Client: The binder covers a mostly helical surface of a DUF309 domain-containing protein from Herpetosiphon, where hydrophobic side chains lie among charged ones.

Target sequence: MNEQEHWQGFITAFNEERFVDGVLQLEELWFPSRNDLYRGLIRLSVALNQLRLGIVDSPRQLLASAYDMLAPFETNQHNLDIRRIREYIQDCASLIPADLRTGQGRIDWDLVPRIQL

Starting minibinder: SEINEFSKEEQKEKLEEIKELLKEAEGLSEEEEEKGIEIIEEILEIVPKNREIAEENGVDLGKLIGIGWYALEQKDFKLLKDMPEEFEAILN

Modelled complex:
């Protein structure tokens, strides 16, 4: 499967909220290239899957990390709207209380903002 | 776009390989950060190809991927200590 097919597989899976499938597609792009665009999108996708499962342990830190890692890619080979994605990350992060300890909170997935890439 | 997966027999072999990698990581000192990072990356490259066995045994592949990526982000291979629990059901 070529690079464009993996990219499209990621977009489709992400937009269907199949985040694990999307991460698997992004890993096929990231391991050969080590392109931080894909690494940042992996961090976002993992964080969203944790929020979907009601987990608050690491999603805030992964979201913050994804936000920083994606910053250089406002111009990118896929024409992905990184500025919009980074704003979305901030919206998701605002739902996670700053003082929650690992494993002590829950997030209602229905309240998490949605995005289509 | 389907991901290439190992046969069930290959998946079992890869899960044993992951166990050996986890044991290797457990034996590293905190000063061996780069070796720990390489182990995390190797596990993350293998884990997705074990989907069939993971699903059949009730293992949440997303939890494994999450543990691995969080450990990689923190550059802290000791965080992998939570991963072996997820594999015990598969290997029994």
């Amino acid at each position: 499967m070529n690079e464009q097919e993996h990219w499209q597989g990621f977009i489709t899976a992400f937009n269907e909220e199949r985040f694990v499938d999307g991460v698997l597609q992004l890993e096929e792009l990231w391991f050969p290239s080590r392109n931080d665009l894909y690494r940042g999108l992996i961090r976002l996708s993992v964080a969203l899957n944790q929020l979907r499962l009601g987990i608050v342990d690491s999603p805030r830190q992964l979201l913050a990390s994804a936000y920083d890692m994606l910053a250089p890619f406002e111009t990118n080979q896929h024409n992905l709207d990184i500025r919009r994605i980074r704003e979305y990350i901030q919206d998701c992060a605002s739902l996670i209380p700053a003082d929650l300890r690992t494993g002590q909170g829950r997030i209602d997935w229905d309240l998490v903002p949605r995005i289509q890439l | 776009s389907e991901i290439n997966e190992f046969s069930k027999e290959e998946q079992k072999e890869k899960l044993e390989e992951i166990k050996e990698l986890l044991k290797e990581a457990e034996g590293l000192s905190e000063e061996e950060e780069e070796k720990g990072i390489e182990i995390i990356e190797e596990i993350l490259e293998i884990v997705p190809k074990n989907r069939e066995i993971a699903e059949e045994n009730g293992v949440d592949l997303g939890k494994l991927i999450g543990i691995g990526w969080y450990a990689l982000e923190q550059k802290d291979f000791k965080l992998l200590k939570d991963m072996p629990e997820e594999f015990e059901a598969i290997l029994n």

How do they meet?

Consultant: Mainly through the binder's second and third helices, with help from its N-terminal loop. All structures and binding effects here are computed, not measured, and may be mistaken.

Client: The first trial makes two loop mutations, Ser1→Asn and Asp60→Tyr. Ser1 rests against target Met1 and forms a backbone hydrogen bond with Gln25, while Asp60 grazes target Leu53. What happens?

Consultant: The variant is predicted to bind far worse. It has no reliable pose, so neither mutation can be singled out.

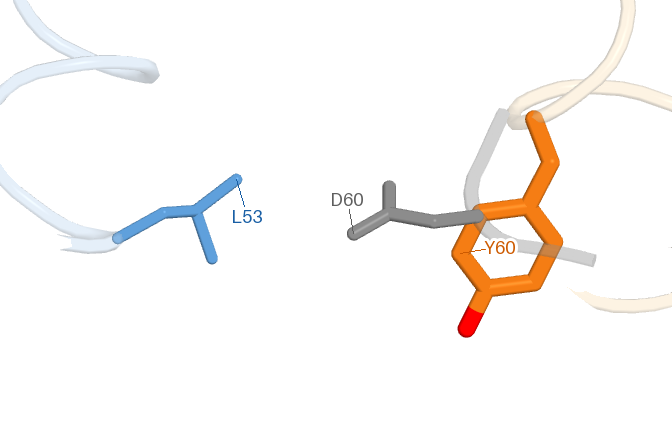
Asp60→Tyr overlaid on the earlier pose near target Leu53, with the old side chain gray, the new one orange and the target's residues blue. Each close-up shows one of several predicted models, with close polar atoms joined by dashes; the text goes by what most predictions agree on, which may be fewer bonds.

Client: What about Asp60→Ser with Tyr70→Arg and Glu73→Arg in helix 3? Tyr70 contacts target Ser58 and hydrogen-bonds to Gln61. Glu73 forms a salt bridge with target Arg43, touches Leu62 and hydrogen-bonds to Ser65.

Consultant: Predicted affinity decreases sharply, and the binder's placement is uncertain. Reversing the charge opposite target Arg43 plausibly turns attraction into repulsion, though all three mutations could contribute.

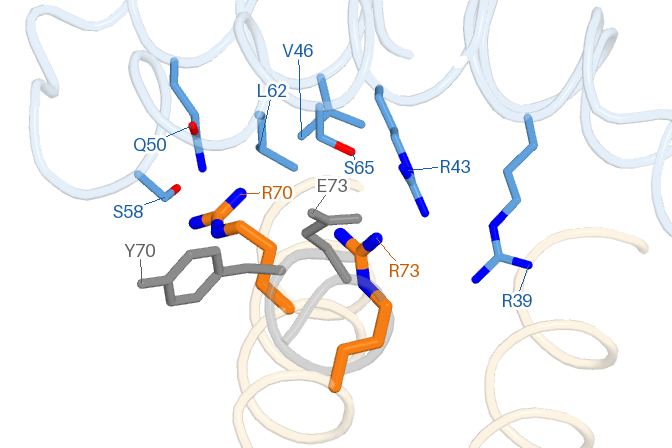
Glu73→Arg and Tyr70→Arg overlaid on the earlier pose, with target Arg43, Ser58 and Leu62.

Client: Next come Ile3→Val, Trp69→Phe and Glu73→Asp. Loop residue Ile3 lies against target Leu24 and Gln25. Trp69, in helix 3, hydrogen-bonds to target Glu27 and nestles among Trp30, Arg39, Ile42 and Val46.

Consultant: The combination is disfavored by the calculation, with no dependable pose. Phenylalanine lacks tryptophan's hydrogen-bond donor, which may matter, but three side chains shrink at once.

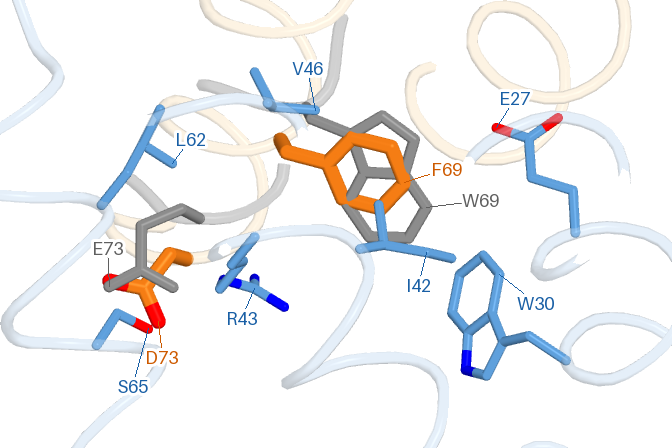
Trp69→Phe and Glu73→Asp, with target Glu27, Trp30, Arg43 and Ser65.

Client: And Glu55→Ile with Tyr70→Lys? Glu55, in helix 2, has no lasting target contact, whereas Tyr70 meets target Ser58 and Gln61.

Consultant: This is expected to be a much weaker binder, and its contacts cannot be assigned. Losing the aromatic ring is one possible cause, although the pair is not separated.

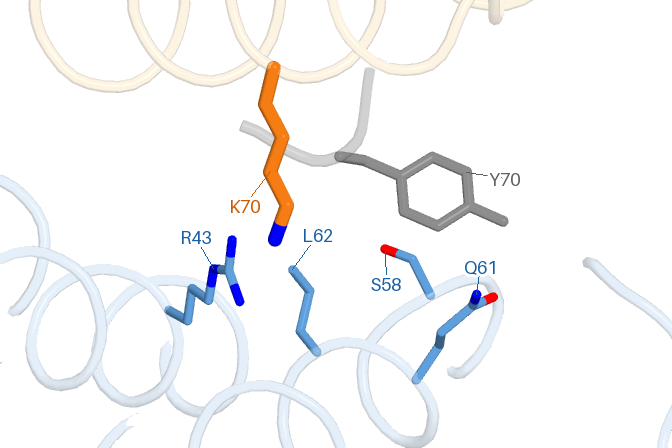
Tyr70→Lys overlaid on the earlier pose, with target Ser58, Gln61 and Leu62.

Client: How does Arg51→Ile fare alone? This helix 2 arginine pairs with target Asp21.

Consultant: It is predicted to be very damaging, leaving no convincing pose. The binder probably benefits from a positive charge beside this acidic part of the target, and isoleucine offers none.

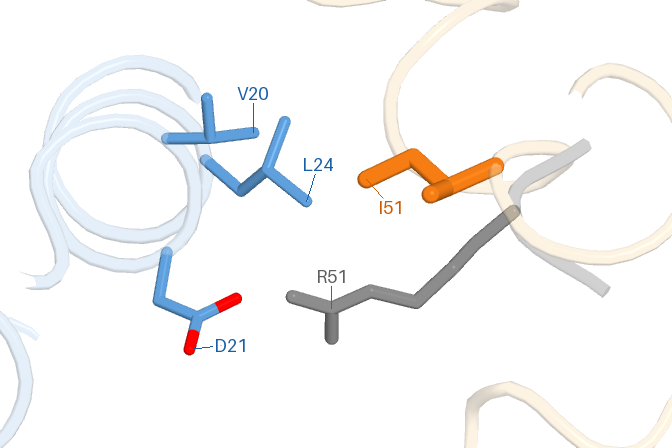
Arg51→Ile overlaid on the earlier pose, with target Val20, Asp21 and Leu24.

Client: Consider Pro48→Val with Trp69→Ile. Pro48, in helix 2, leans on target Leu24, and Trp69 reaches target Glu27 and the hydrophobic patch around Ile42.

Consultant: Predicted affinity decreases greatly, and no clear arrangement emerges. Both replacements are beta-branched and may fit these helical sites poorly, but their shares of the loss are unknown.

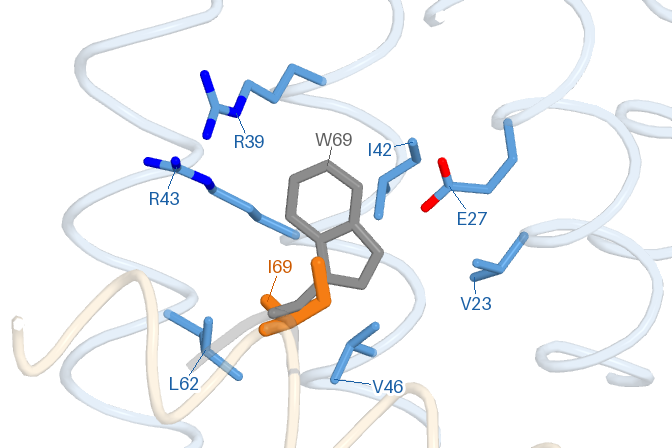
Trp69→Ile in the double mutant, with target Glu27, Ile42 and Val46.

Client: What does Trp69→Ile do by itself at that patch?

Consultant: It is strongly disfavored by the calculation, again without a trustworthy pose, so this mutation suffices for a large loss. Isoleucine is hydrophobic too, suggesting that the site needs the indole's breadth, its hydrogen bond, or both.

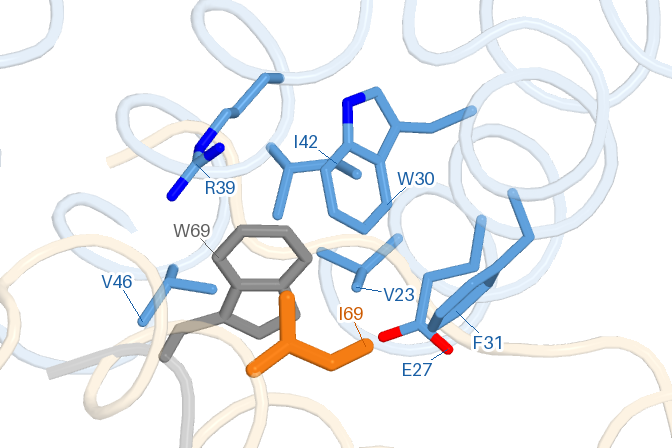
Trp69→Ile overlaid on the earlier pose, with target Glu27, Trp30, Ile42 and Val46.

Client: And Pro48→Leu alone, at the contact with target Leu24?

Consultant: It is predicted to bind worse. The pose is too uncertain to explain why, but replacing proline with a larger, helix-friendly hydrophobic residue is apparently not enough.

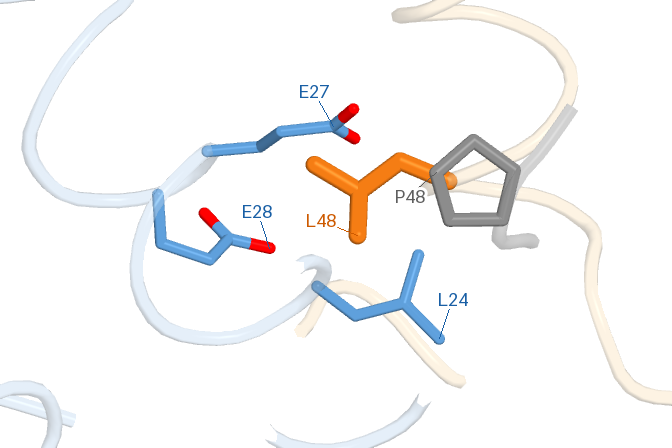
Pro48→Leu, with target Leu24, Glu27 and Glu28.

Client: Another trial joins Ile65→Lys and Trp69→Leu. Ile65 sits one helical turn from the tryptophan and brushes target Val20, Val23 and Val46.

Consultant: The pair is predicted to be highly damaging, with no settled pose. Placing a charge near those valines and removing the indole could each be costly.

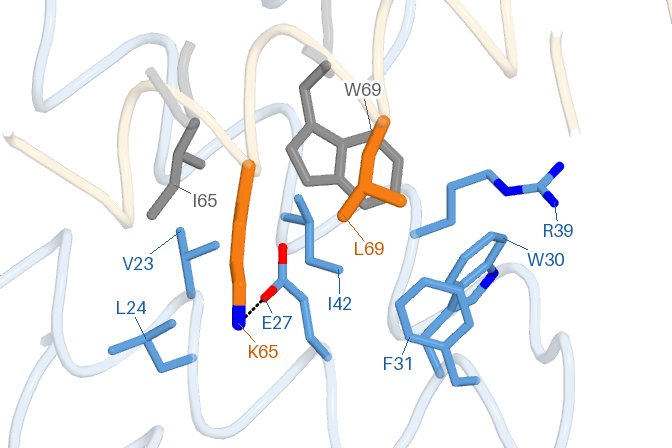
Trp69→Leu and Ile65→Lys, with target Val23, Leu24, Glu27 and Trp30.

Client: The baseline is still the starting design. What about Glu73→Asp alone, where glutamate meets target Arg43, Leu62 and Ser65?

Consultant: Predicted affinity increases greatly, and this becomes the baseline. Asp73 keeps the salt bridge to target Arg43, the hydrogen bond to Ser65 and the contact with Leu62. Binder Tyr70 gains packing against target Leu62, although binder Tyr70 and Gln74 lose their hydrogen bonds to target Gln61. The shorter acid may let helix 3 sit more snugly. Its companions in the earlier triple mutant apparently masked this benefit.

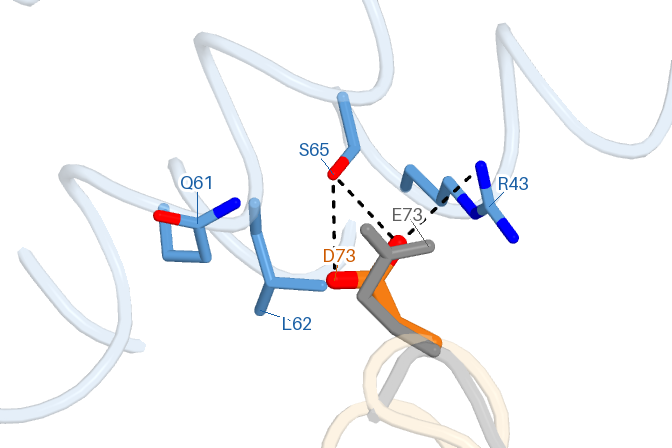
Glu73→Asp, with target Arg43, Gln61, Leu62 and Ser65.

Client: With Asp73 carried forward, we have Ile3→Met and Asp60→Glu. Ile3 rests on target Leu24, and Asp60 just reaches target Leu53.

Consultant: This variant is predicted to bind much worse than the baseline. Met3 only grazes target Glu28, and Glu60 has no steady partner. Binder Val59 and Lys63 gain contacts with target Leu53 and Ile55, respectively, but these may not make up for the lost packing at position 3.

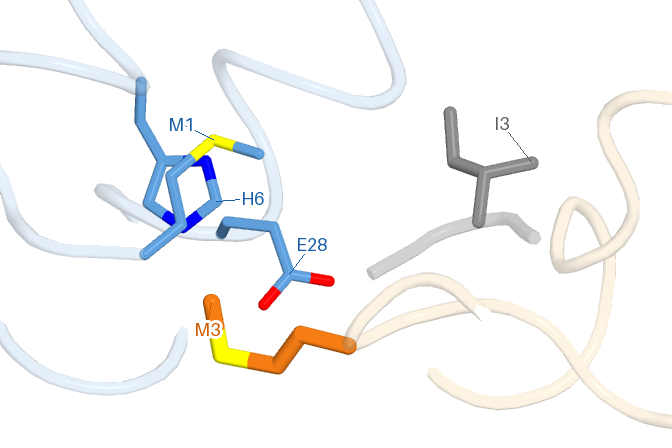
Ile3→Met, with the old binder overlaid on the new pose near target Met1, His6 and Glu28.

Client: How about Leu44→Gln in helix 2 and Gly62→Ser in helix 3? Leu44 lightly touches target Glu27 and Phe31, and Gly62 skims target Val20 and Asn49.

Consultant: The calculation strongly disfavors them. Gln44 lies against target Glu27, and Ser62 hydrogen-bonds to target Asn49. Binder Glu33, Glu34 and Ile37 pick up target Arg39, Arg34 and Trp30, respectively, while binder Glu41 loses target Arg34 and binder Glu45 loses target Phe31. That exchange suggests a shift into a poorer fit, despite the added hydrogen bond.

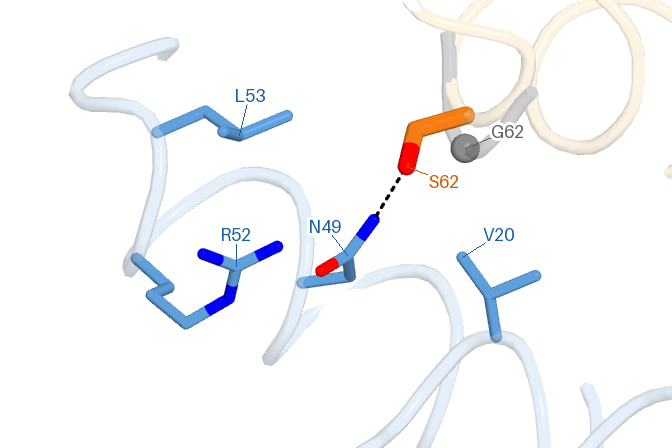
Gly62→Ser, with target Val20, Asn49, Arg52 and Leu53.

Client: Glu2→His changes a loop residue that sits near a like charge, target Glu28. What follows?

Consultant: It is predicted to be tolerated, with essentially no change, so the baseline stays. His2 makes no lasting contact. Any repulsion from this presumably mobile end of the chain probably costs little.

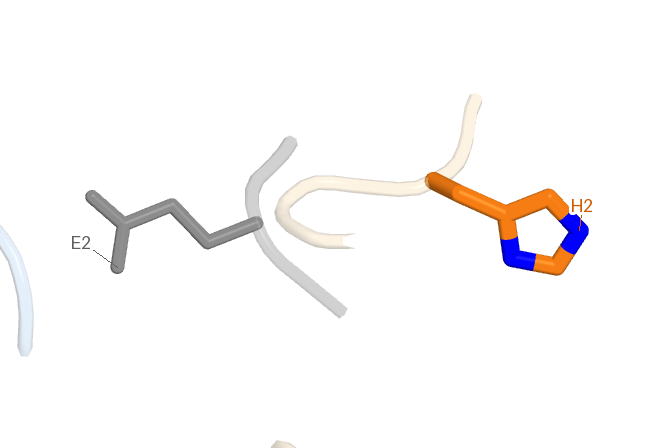
Glu2→His, with the old binder overlaid on the new pose and no target residue close enough to draw.

Client: What does Trp69→Ile do with Asp73 present? Here the tryptophan hydrogen-bonds to target Glu27 and contacts Trp30, Ile42 and Val46.

Consultant: The result is again expected to be a far weaker binder, with no reliable placement. The shorter acid does not appear to lessen the need for the indole.

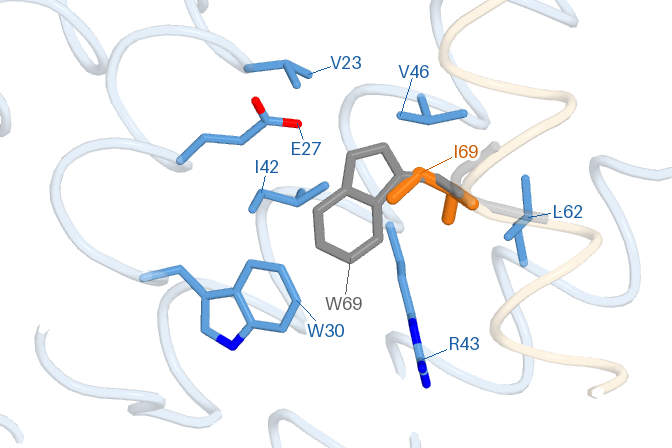
Trp69→Ile, with target Glu27, Trp30, Ile42 and Val46.

Client: Now take Pro48→His and Gln74→Lys. Pro48 contacts target Leu24, while Gln74 in helix 3 only brushes target Gln61.

Consultant: The pair is predicted to be advantageous and joins the baseline. His48 fits against target Leu24, Glu27, Glu28 and Phe31, hydrogen-bonding to both glutamates, and Lys74 rests on target Gln61. Binder Arg51 switches its salt bridge from target Asp21 to Glu28 and gains contact with Leu24. Binder Asp73 adds a hydrogen bond to target Gln61. A polar ring may suit this acidic patch in a way leucine cannot, but the gain belongs to both mutations together.

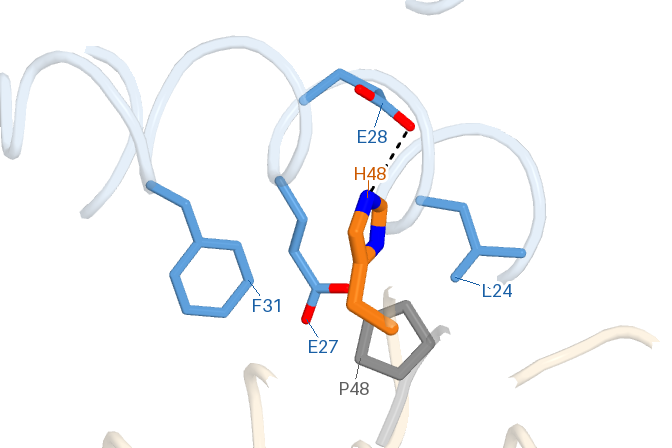
Pro48→His, with the old binder overlaid on the new pose beside target Leu24, Glu27, Glu28 and Phe31.

Client: What about Asn4→Ser, Glu31→Asp and Leu72→Asp? The first two sit in binder loops without steady target contacts. Leu72, in helix 3, grazes target Trp30 and Arg39.

Consultant: This variant is predicted to bind better, and all three mutations are kept. Asp72 forms salt bridges with target Arg39 and Arg43, while Ser4 and Asp31 still lack partners. Binder Trp69 adds packing against target Glu27, as does binder Asp73 against target Gln61. Charge pairing with the arginines is a plausible explanation, though no trial isolates it.

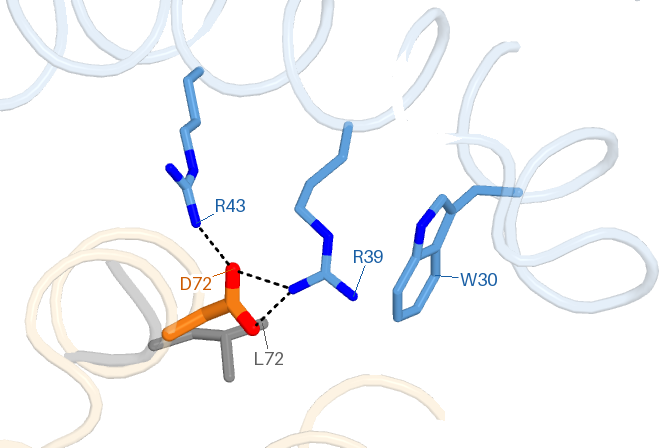
Leu72→Asp, with target Trp30, Arg39 and Arg43.

Client: Which design is best overall?

Consultant: That last baseline, which is predicted to bind far better than the start. It carries Asn4→Ser, Glu31→Asp, Pro48→His, Leu72→Asp, Glu73→Asp and Gln74→Lys, and its interface is modelled with confidence.

Final sequence: SEISEFSKEEQKEKLEEIKELLKEAEGLSEDEEEKGIEIIEEILEIVHKNREIAEENGVDLGKLIGIGWYADDKKDFKLLKDMPEEFEAILN

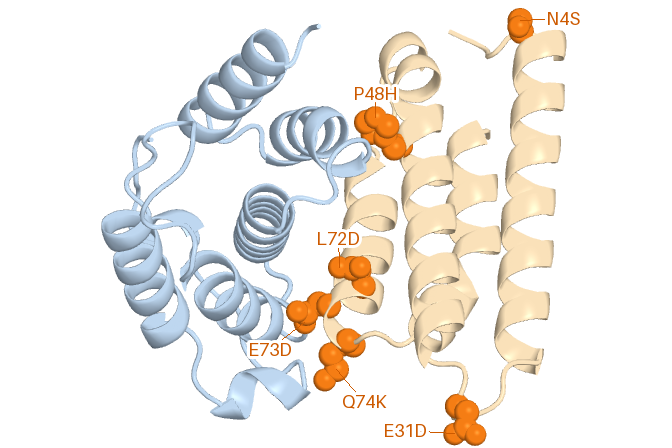
The whole final complex, with the target pale blue, the binder pale orange and side chains that differ from the start as orange spheres.

Client: So what does this target want from a binder?

Consultant: On helix 3, the predictions favor tryptophan at 69, covering target Trp30, Ile42 and Val46 while hydrogen-bonding to Glu27. They favor short acids facing target Arg39 and Arg43, most clearly binder Asp73 and probably Asp72. Around these, hydrophobic Ile65 meets target Val23 and Leu24, and the binder's aromatic Tyr70 and long Lys74 lie against target Gln61.

On helix 2, they favor hydrogen-bond donors and positive charge, with His48 facing target Glu27 and Glu28, and binder Arg51 pairing with the latter. Binder Glu41 pairs with target Arg34 and Arg39, while binder Leu44 and Glu45 cover target Phe31.

The predictions argue against shrinking binder Trp69, or placing isoleucine at 51 or leucine at 48. On the weaker evidence of combined mutations, they also discourage positive charges at 65, 70 and 73, polar replacements at 44 and 62, and methionine at 3 with glutamate at 60.